The target was a DUF3168 domain-containing protein from Acuticoccus.

Target sequence: MSDARHALLAEVHRVLLADGTLGSLLAGPGVFDGVPQGAAYPFVSIGEVRSGALDGDDPPTVEHRIELIVNSRAAGRREASDIADRVRMVLEGEAMAPAGHRMVSMRHRDTDVTASRDGRAYRARLRFRALTEAN

Starting binder sequence: GKEELERKIAKGLRKTFGDKIKKILFPTKETPEEIDIDVIVVAQKPNGINKQFSLKKIFPQNWSDKLLNEFLKILIKDVRKFIKEVLS

Predicted complex (target, then binder):
């Protein structure tokens, strides 16, 4: 049985790929766990993921802190921001069912948008808190 | 320690909100000097989708009832607003 982190990331990947509006904003499929060499801009990648059991009510809950990264080469920050807004809407709005687990909640925590040092790229980093329980 | 603080916070929330709160969780961190409380409250919309709220506060290890009660006052106010929004 895959652990809660693996199951959650697979489901996040699936839900993002399934969203037609997000797909229209990205080059090709455009959602990557590992970014392939030569990936076409814009794209979304999965960044840092941290998971840990929480104190609190039963049944036991695992917290996952997930980073998603929007990568854009547009002339300004609007493209990265629009993609980030859509990613947020999809992940907070979609029913998710990680294999062997129950999705308790997904919440966006923050987004920051930065330009690259050469000014030729923009990156939006979205951070989420997800809560899961084992089935 | 953090366990007593967590227990008192959970008790205050359950006394006020009962079953309107689906889950109370604590991704709390602790050092010898401080308790970094992070309270997560989960409530469910009529359509079945769960929403979460959180509030953070750093407490000294020798925290007082006065400090706890001040935090609880803010927490309850914010959770009431959160629950109203979720259930509306």
């Amino acid at each position: 049985m895959s652990d809660a982190r693996h199951a959650l990331l697979a489901e996040v990947h699936r839900v993002l790929l399934a969203d037609g509006t997000l797909g229209s904003l990205l080059a090709g499929p455009g959602v990557f766990d590992g970014v392939p060499q030569g990936a076409a801009y814009p794209f979304v990648s999965i960044g840092e993921v941290r998971s840990g059991a929480l104190d609190g009510d039963d049944p036991p809950t695992v917290e996952h802190r997930i980073e998603l990264i929007v990568n854009s080469r547009a002339a300004g920050r609007r493209e990265a921001s629009d993609i980030a807004d859509r990613v947020r809407m999809v992940l907070e709005g979609e029913a998710m069912a990680p294999a062997g687990h129950r999705m308790v909640s997904m919440r966006h925590r923050d987004t920051d948008v930065t330009a690259s040092r050469d000014g030729r790229a923009y990156r939006a980093r979205l951070r989420f808190r997800a809560l899961t329980e084992a089935n | 320690g953090k366990e007593e603080l967590e227990r008192k916070i959970a008790k205050g929330l359950r006394k006020t909100f009962g079953d309107k709160i689906k889950k109370i969780l604590f991704p709390t961190k602790e050092t010898p000097e401080e308790i970094d409380i992070d309270v997560i409250v989960v409530a469910q919309k009529p359509n079945g989708i769960n929403k979460q709220f959180s509030l953070k506060k750093i407490f000294p290890q020798n925290w007082s009832d006065k400090l706890l009660n001040e935090f609880l006052k803010i927490l309850i106010k914010d959770v009431r607003k959160f629950i109203k929004e979720v259930l509306s």

All structures and outcomes described here were computed, and none was measured.

Candidate 1, L25Y, was predicted to be a large setback. The binder's Leu25 had rested against the target's Leu54, Gly56, Thr61 and Leu131, whereas with tyrosine the binder could not be placed reliably. The site may have been too tight for an aromatic ring. The starting design remained the parent sequence.

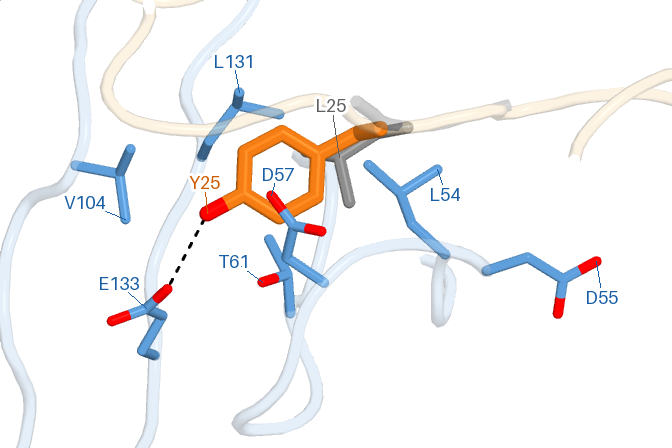
L25Y beside target Leu54, Thr61 and Leu131, with the old side chain in gray, the new one in orange and target residues in blue. These views use one predicted model apiece and draw its polar contacts as dashes; only those that persist from model to model count as bonds in the text.

Candidate 2, E6Q+L25A+F26Y, was a predicted regression from the parent sequence and was dropped. The binder's Gln6 hydrogen-bonded to target Asp55, and its Tyr26 added contacts with Asp55 and Gly56. Ala25, however, only grazed the target, so the loss of leucine's nonpolar bulk may have outweighed those gains.

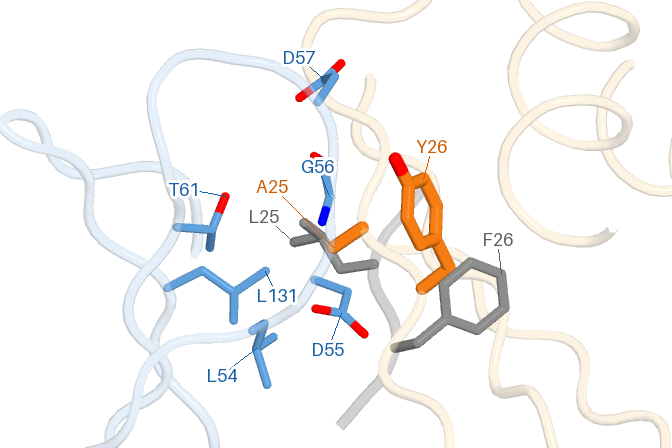
L25A and F26Y near target Leu54, Asp55 and Gly56.

Candidate 3, E6Q alone, appeared favorable to binding in the model. Glu6, in the binder's first helix, had held a negative charge close to target Asp55. Glutamine, similar in size but neutral, hydrogen-bonded to that aspartate and lay against it, presumably turning repulsion into attraction. This became the parent sequence.

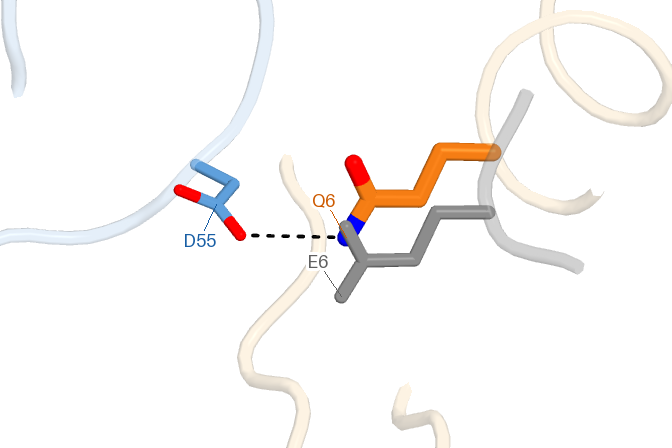
E6Q beside target Asp55.

With candidate 4, I24V+D38E+Q52E, predicted binding improved. The binder's Val24 kept its backbone hydrogen bonds to target Asp57, and Glu38 kept the salt bridge to target Arg129. In the binder's third strand, Glu52 preserved a hydrogen bond to target Ser105 and traded one to the Arg129 backbone for salt bridges with Arg107 and Arg129. That charge pairing was the likeliest benefit, though it was not tested alone. All three edits entered the parent sequence.

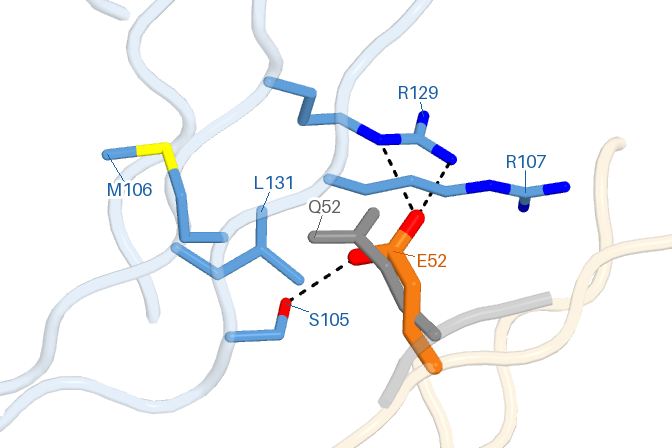
Q52E among target Ser105, Arg107 and Arg129.

When candidate 5 applied L25R+P27V+E52L, contact with the target was expected to weaken sharply, and the edits were discarded. No dependable complex emerged. The binder had put a charge in place of Leu25, replaced the proline touching target Leu54, and given up the acid facing Arg107 and Arg129. Any of these could have contributed.

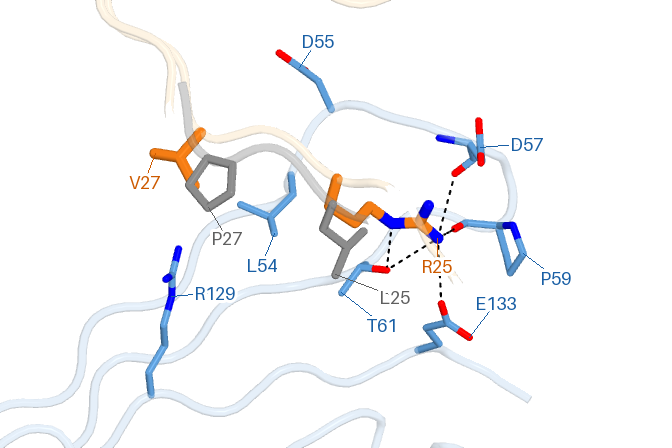
L25R and P27V near target Leu54, Asp55 and Thr61.

Candidate 6, I40A, was a likely setback in the model and was not kept. Ile40, in the binder's second strand, had leaned on target Arg129 and Leu131, while alanine scarcely reached Arg129. A methyl group seemed too short to fill this space.

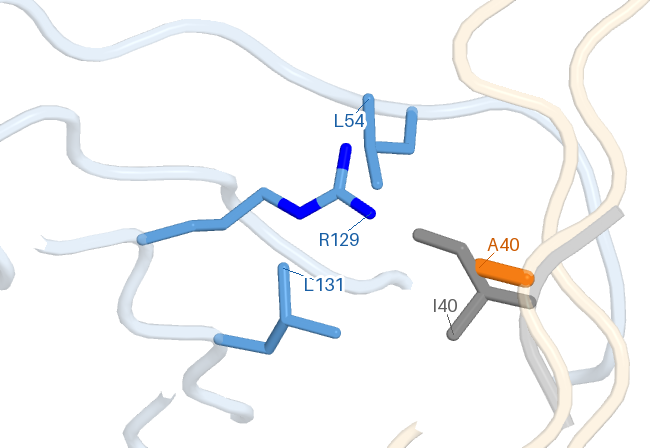
I40A facing target Arg129 and Leu131.

Candidate 7, F26I+I40V+K51H, was a large predicted regression. The binder's Ile26 retained the backbone bond to target Asp55 but lacked phenylalanine's contact with Gly56. Val40 only brushed target Arg129 and Leu131, and His51 lost a marginal contact with Glu92. Binder Gln6 also let go of Asp55, and Leu25 of Leu54, suggesting that smaller side chains had loosened the wider interface. The parent sequence stood.

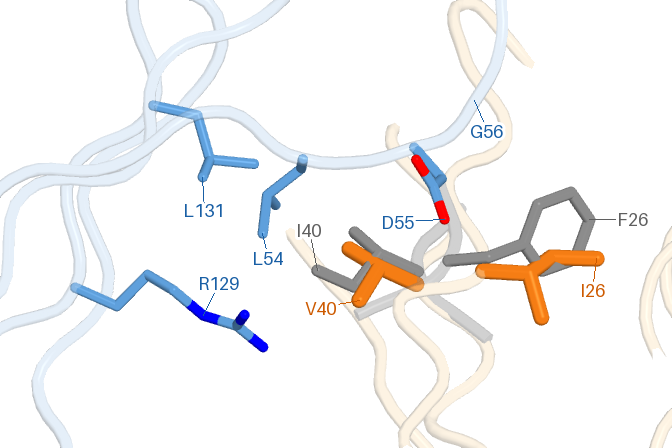
F26I and I40V near target Asp55, Gly56, Arg129 and Leu131.

Candidate 8, P27E+I40R+F53D, appeared strongly unfavorable to modelled binding and was set aside. The binder's Glu27 formed a salt bridge with target Arg65 but sat near the acidic Glu63. Arg40 brought a positive charge against target Arg129, and Asp53 lost a faint contact with Arg107. The salt bridges from binder Glu38 to Arg129 and from Glu52 to Arg107 also disappeared. Repulsion probably disturbed the existing charge pairs.

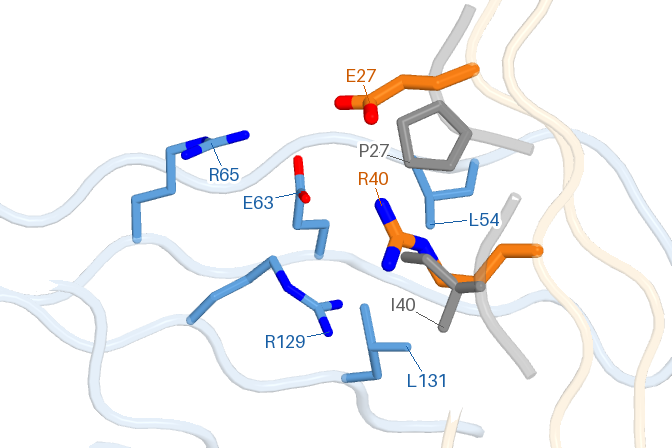
I40R and P27E near target Glu63, Arg65 and Arg129.

With candidate 9, E38Q+V42K+E52L, predicted binding weakened greatly. The binder's Gln38 offered target Arg129 a hydrogen bond instead of a salt bridge, Lys42 abandoned valine's nonpolar contact with Val104, and Leu52 lost the bonds to Ser105 and both arginines. The binder shifted, and its Lys2 and Gln6 left target Asp55. Neutralizing both acids plausibly removed an anchor. None of the edits was retained.

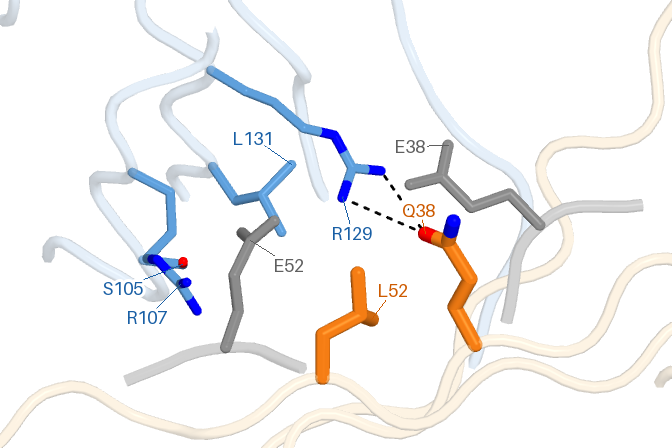
E52L and E38Q facing target Ser105, Arg107 and Arg129.

When candidate 10 applied K22M+V42L+F53N, the association was expected to weaken markedly. The binder's Met22 reached target Val104, but Leu42 made only glancing contact there, suggesting that valine's compact shape had fitted better. Asn53 had no lasting partner, and binder Lys2 and Gln6 again lost target Asp55. The parent sequence was unchanged.

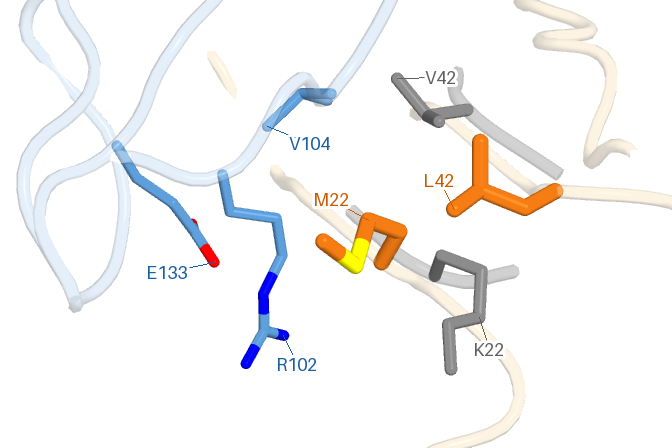
K22M and V42L around target Val104.

Candidate 11, K22L+L25Q+I49A, was predicted to be a severe setback and was rejected. The model gave no trustworthy arrangement. The binder's Lys22 had been peripheral, but Leu25 had nestled against target Leu54, Gly56 and Thr61, and Ile49 against Gly93 and Glu94. A polar amide at position 25 was a plausible cause, though the edits could not be separated.

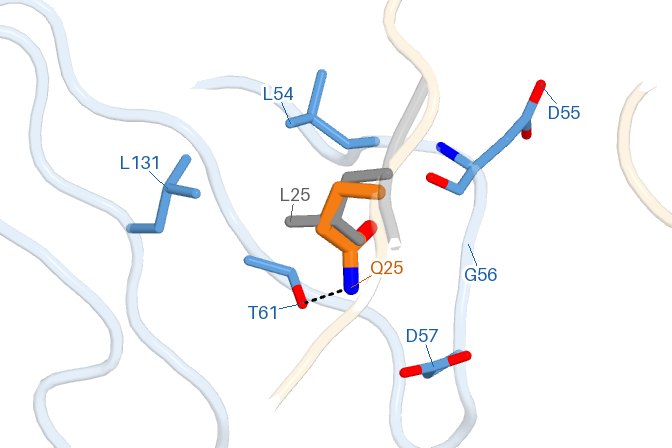
L25Q near target Leu54, Gly56 and Thr61.

Candidate 12, K23I, was a steep predicted regression, with no credible placement, and was not carried forward. Lys23, in the binder's first strand, had lain along target Asp57, Pro59 and Val104, hydrogen-bonded to Thr61 and the Pro59 backbone, and formed a salt bridge with Glu133. Isoleucine had neither the reach nor the charged tip for this, which probably explained the loss.

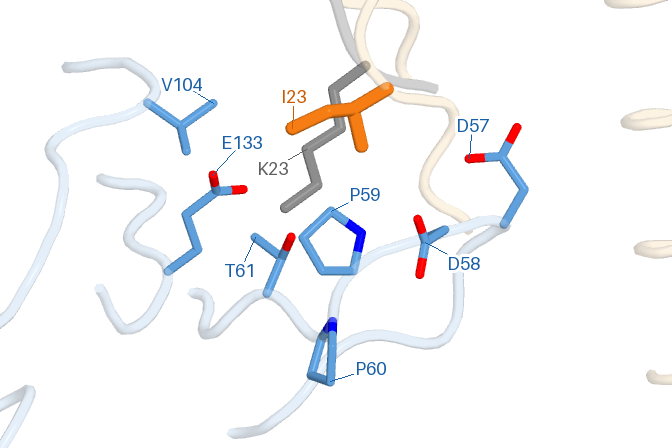
K23I among target Asp57, Pro59, Thr61 and Glu133.

Candidate 13, K23M+F53W+S54Q, seemed highly unfavorable to predicted binding and was also dropped. Its position on the target was unresolved. Methionine approximated the flexible chain of binder Lys23 but lacked its amino group, consistent with a need for charge there. The other edits clouded that inference, since they enlarged binder Phe53 and replaced binder Ser54, which had hydrogen-bonded to target Arg107.

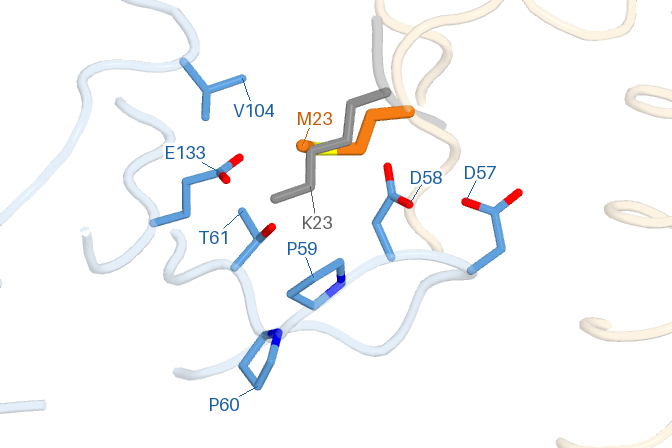
K23M near target Pro59, Thr61 and Glu133.

With candidate 14, V24Y+I40Y+S54K, computed binding fell a long way, and no reliable complex formed. Tyrosines replaced binder Val24, whose backbone had paired with target Asp57, and Ile40, beside target Arg129 and Leu131. Lys54 put a positive charge where serine had bonded to target Arg107. Crowding and repulsion were both possible, and the parent sequence stayed.

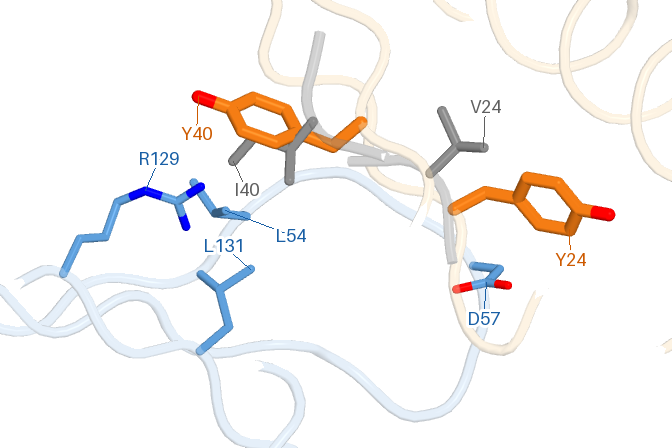
V24Y and I40Y near target Asp57, Arg129 and Leu131.

When candidate 15 applied L25Y+E38P+F53L, contact was expected to deteriorate badly, and the edits were not adopted. The binder again had no convincing placement, as with L25Y alone. In addition, proline removed the binder's Glu38 salt bridge to target Arg129 and may have distorted the second strand. The contribution of F53L was unclear.

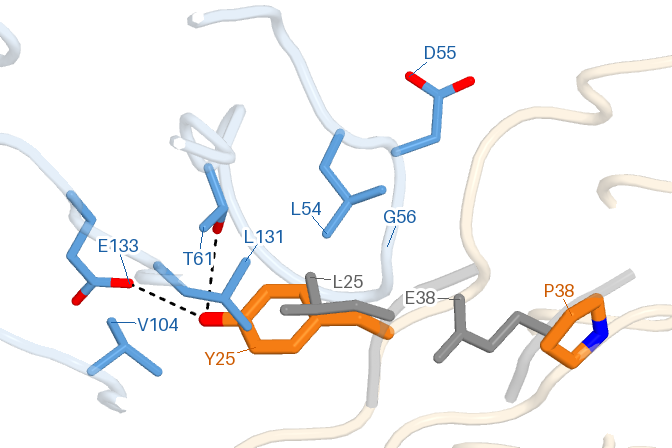
L25Y and E38P near target Leu54, Thr61 and Leu131.

Candidate 16, R14L+E38I+E52L, was a major predicted setback and was discarded. Nonpolar side chains replaced binder Arg14, which had paired with target Asp57, and Glu38 and Glu52, which had engaged the target arginines. The model could not settle on a complex, probably because so much charge complementarity had gone at once.

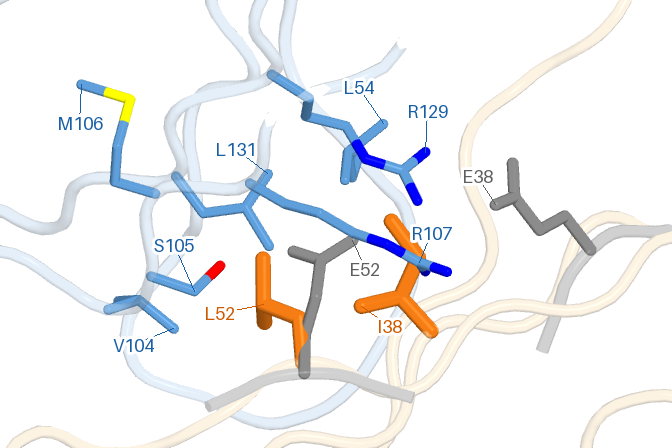
E52L and E38I, laid onto the parent sequence's pose, near target Ser105, Arg107 and Arg129.

Candidate 17, E3K+P27A+W63Y, was a predicted improvement on the parent sequence. Binder positions 3 and 63 had no consistent target contact before or after, and Ala27 touched target Leu54 more lightly than proline had. Binder Glu38 even came close to the like-charged target Glu63. The contacts did not explain the gain. All three edits were kept.

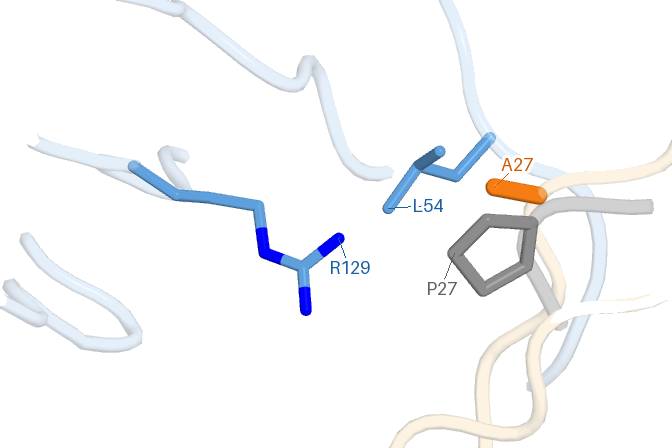
P27A near target Leu54 and Arg129.

Candidate 17 was the best design overall, predicted to be far better than the start and with a confidently modelled interface. It carried E3K+E6Q+I24V+P27A+D38E+Q52E+W63Y.

Final binder sequence: GKKELQRKIAKGLRKTFGDKIKKVLFATKETPEEIDIEVIVVAQKPNGINKEFSLKKIFPQNYSDKLLNEFLKILIKDVRKFIKEVLS

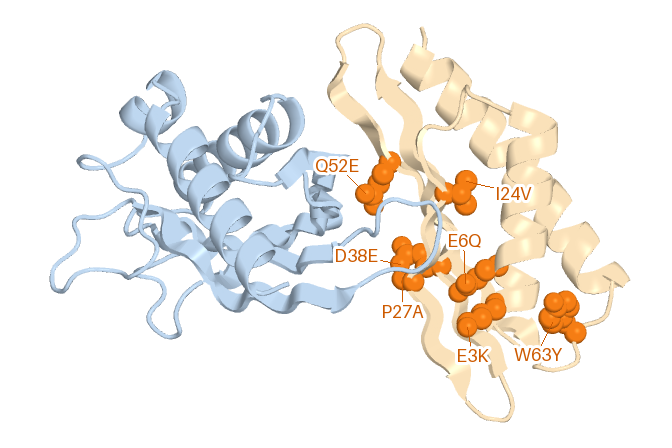
The final complex, with the target in pale blue, the binder in pale orange and side chains that differ from the start as orange spheres.

The predictions favored a binder that matched the target's acidic loop with positive or neutral polar groups. Binder Lys2 and Gln6 met target Asp55, and Arg14 met Asp57, while the backbone at binder positions 24 and 26 paired with those same aspartates. Binder Lys23 appeared to need both its length and its charge to reach target Pro59, Thr61 and Glu133. Across the target's strands, the preference was for acids at binder positions 38 and 52, facing Arg65, Arg107 and Arg129, supported by hydrogen bonds from binder Asn50 to the Val104 backbone and from binder Ser54 to Arg107.

Between these polar groups, the predictions favored closely fitted nonpolar side chains: binder Leu25 against target Leu54, Gly56 and Thr61, Phe26 over Gly56, Ile40 against Arg129, and Val42 against Val104. Every candidate that altered one of these fared worse, although only L25Y and I40A were tested alone. The changes to avoid, on this computed evidence, were an acid at binder position 6, loss of the Lys23 charge, a different size or polarity at 25 or 40, and neutral replacements for the acids facing the target's arginines.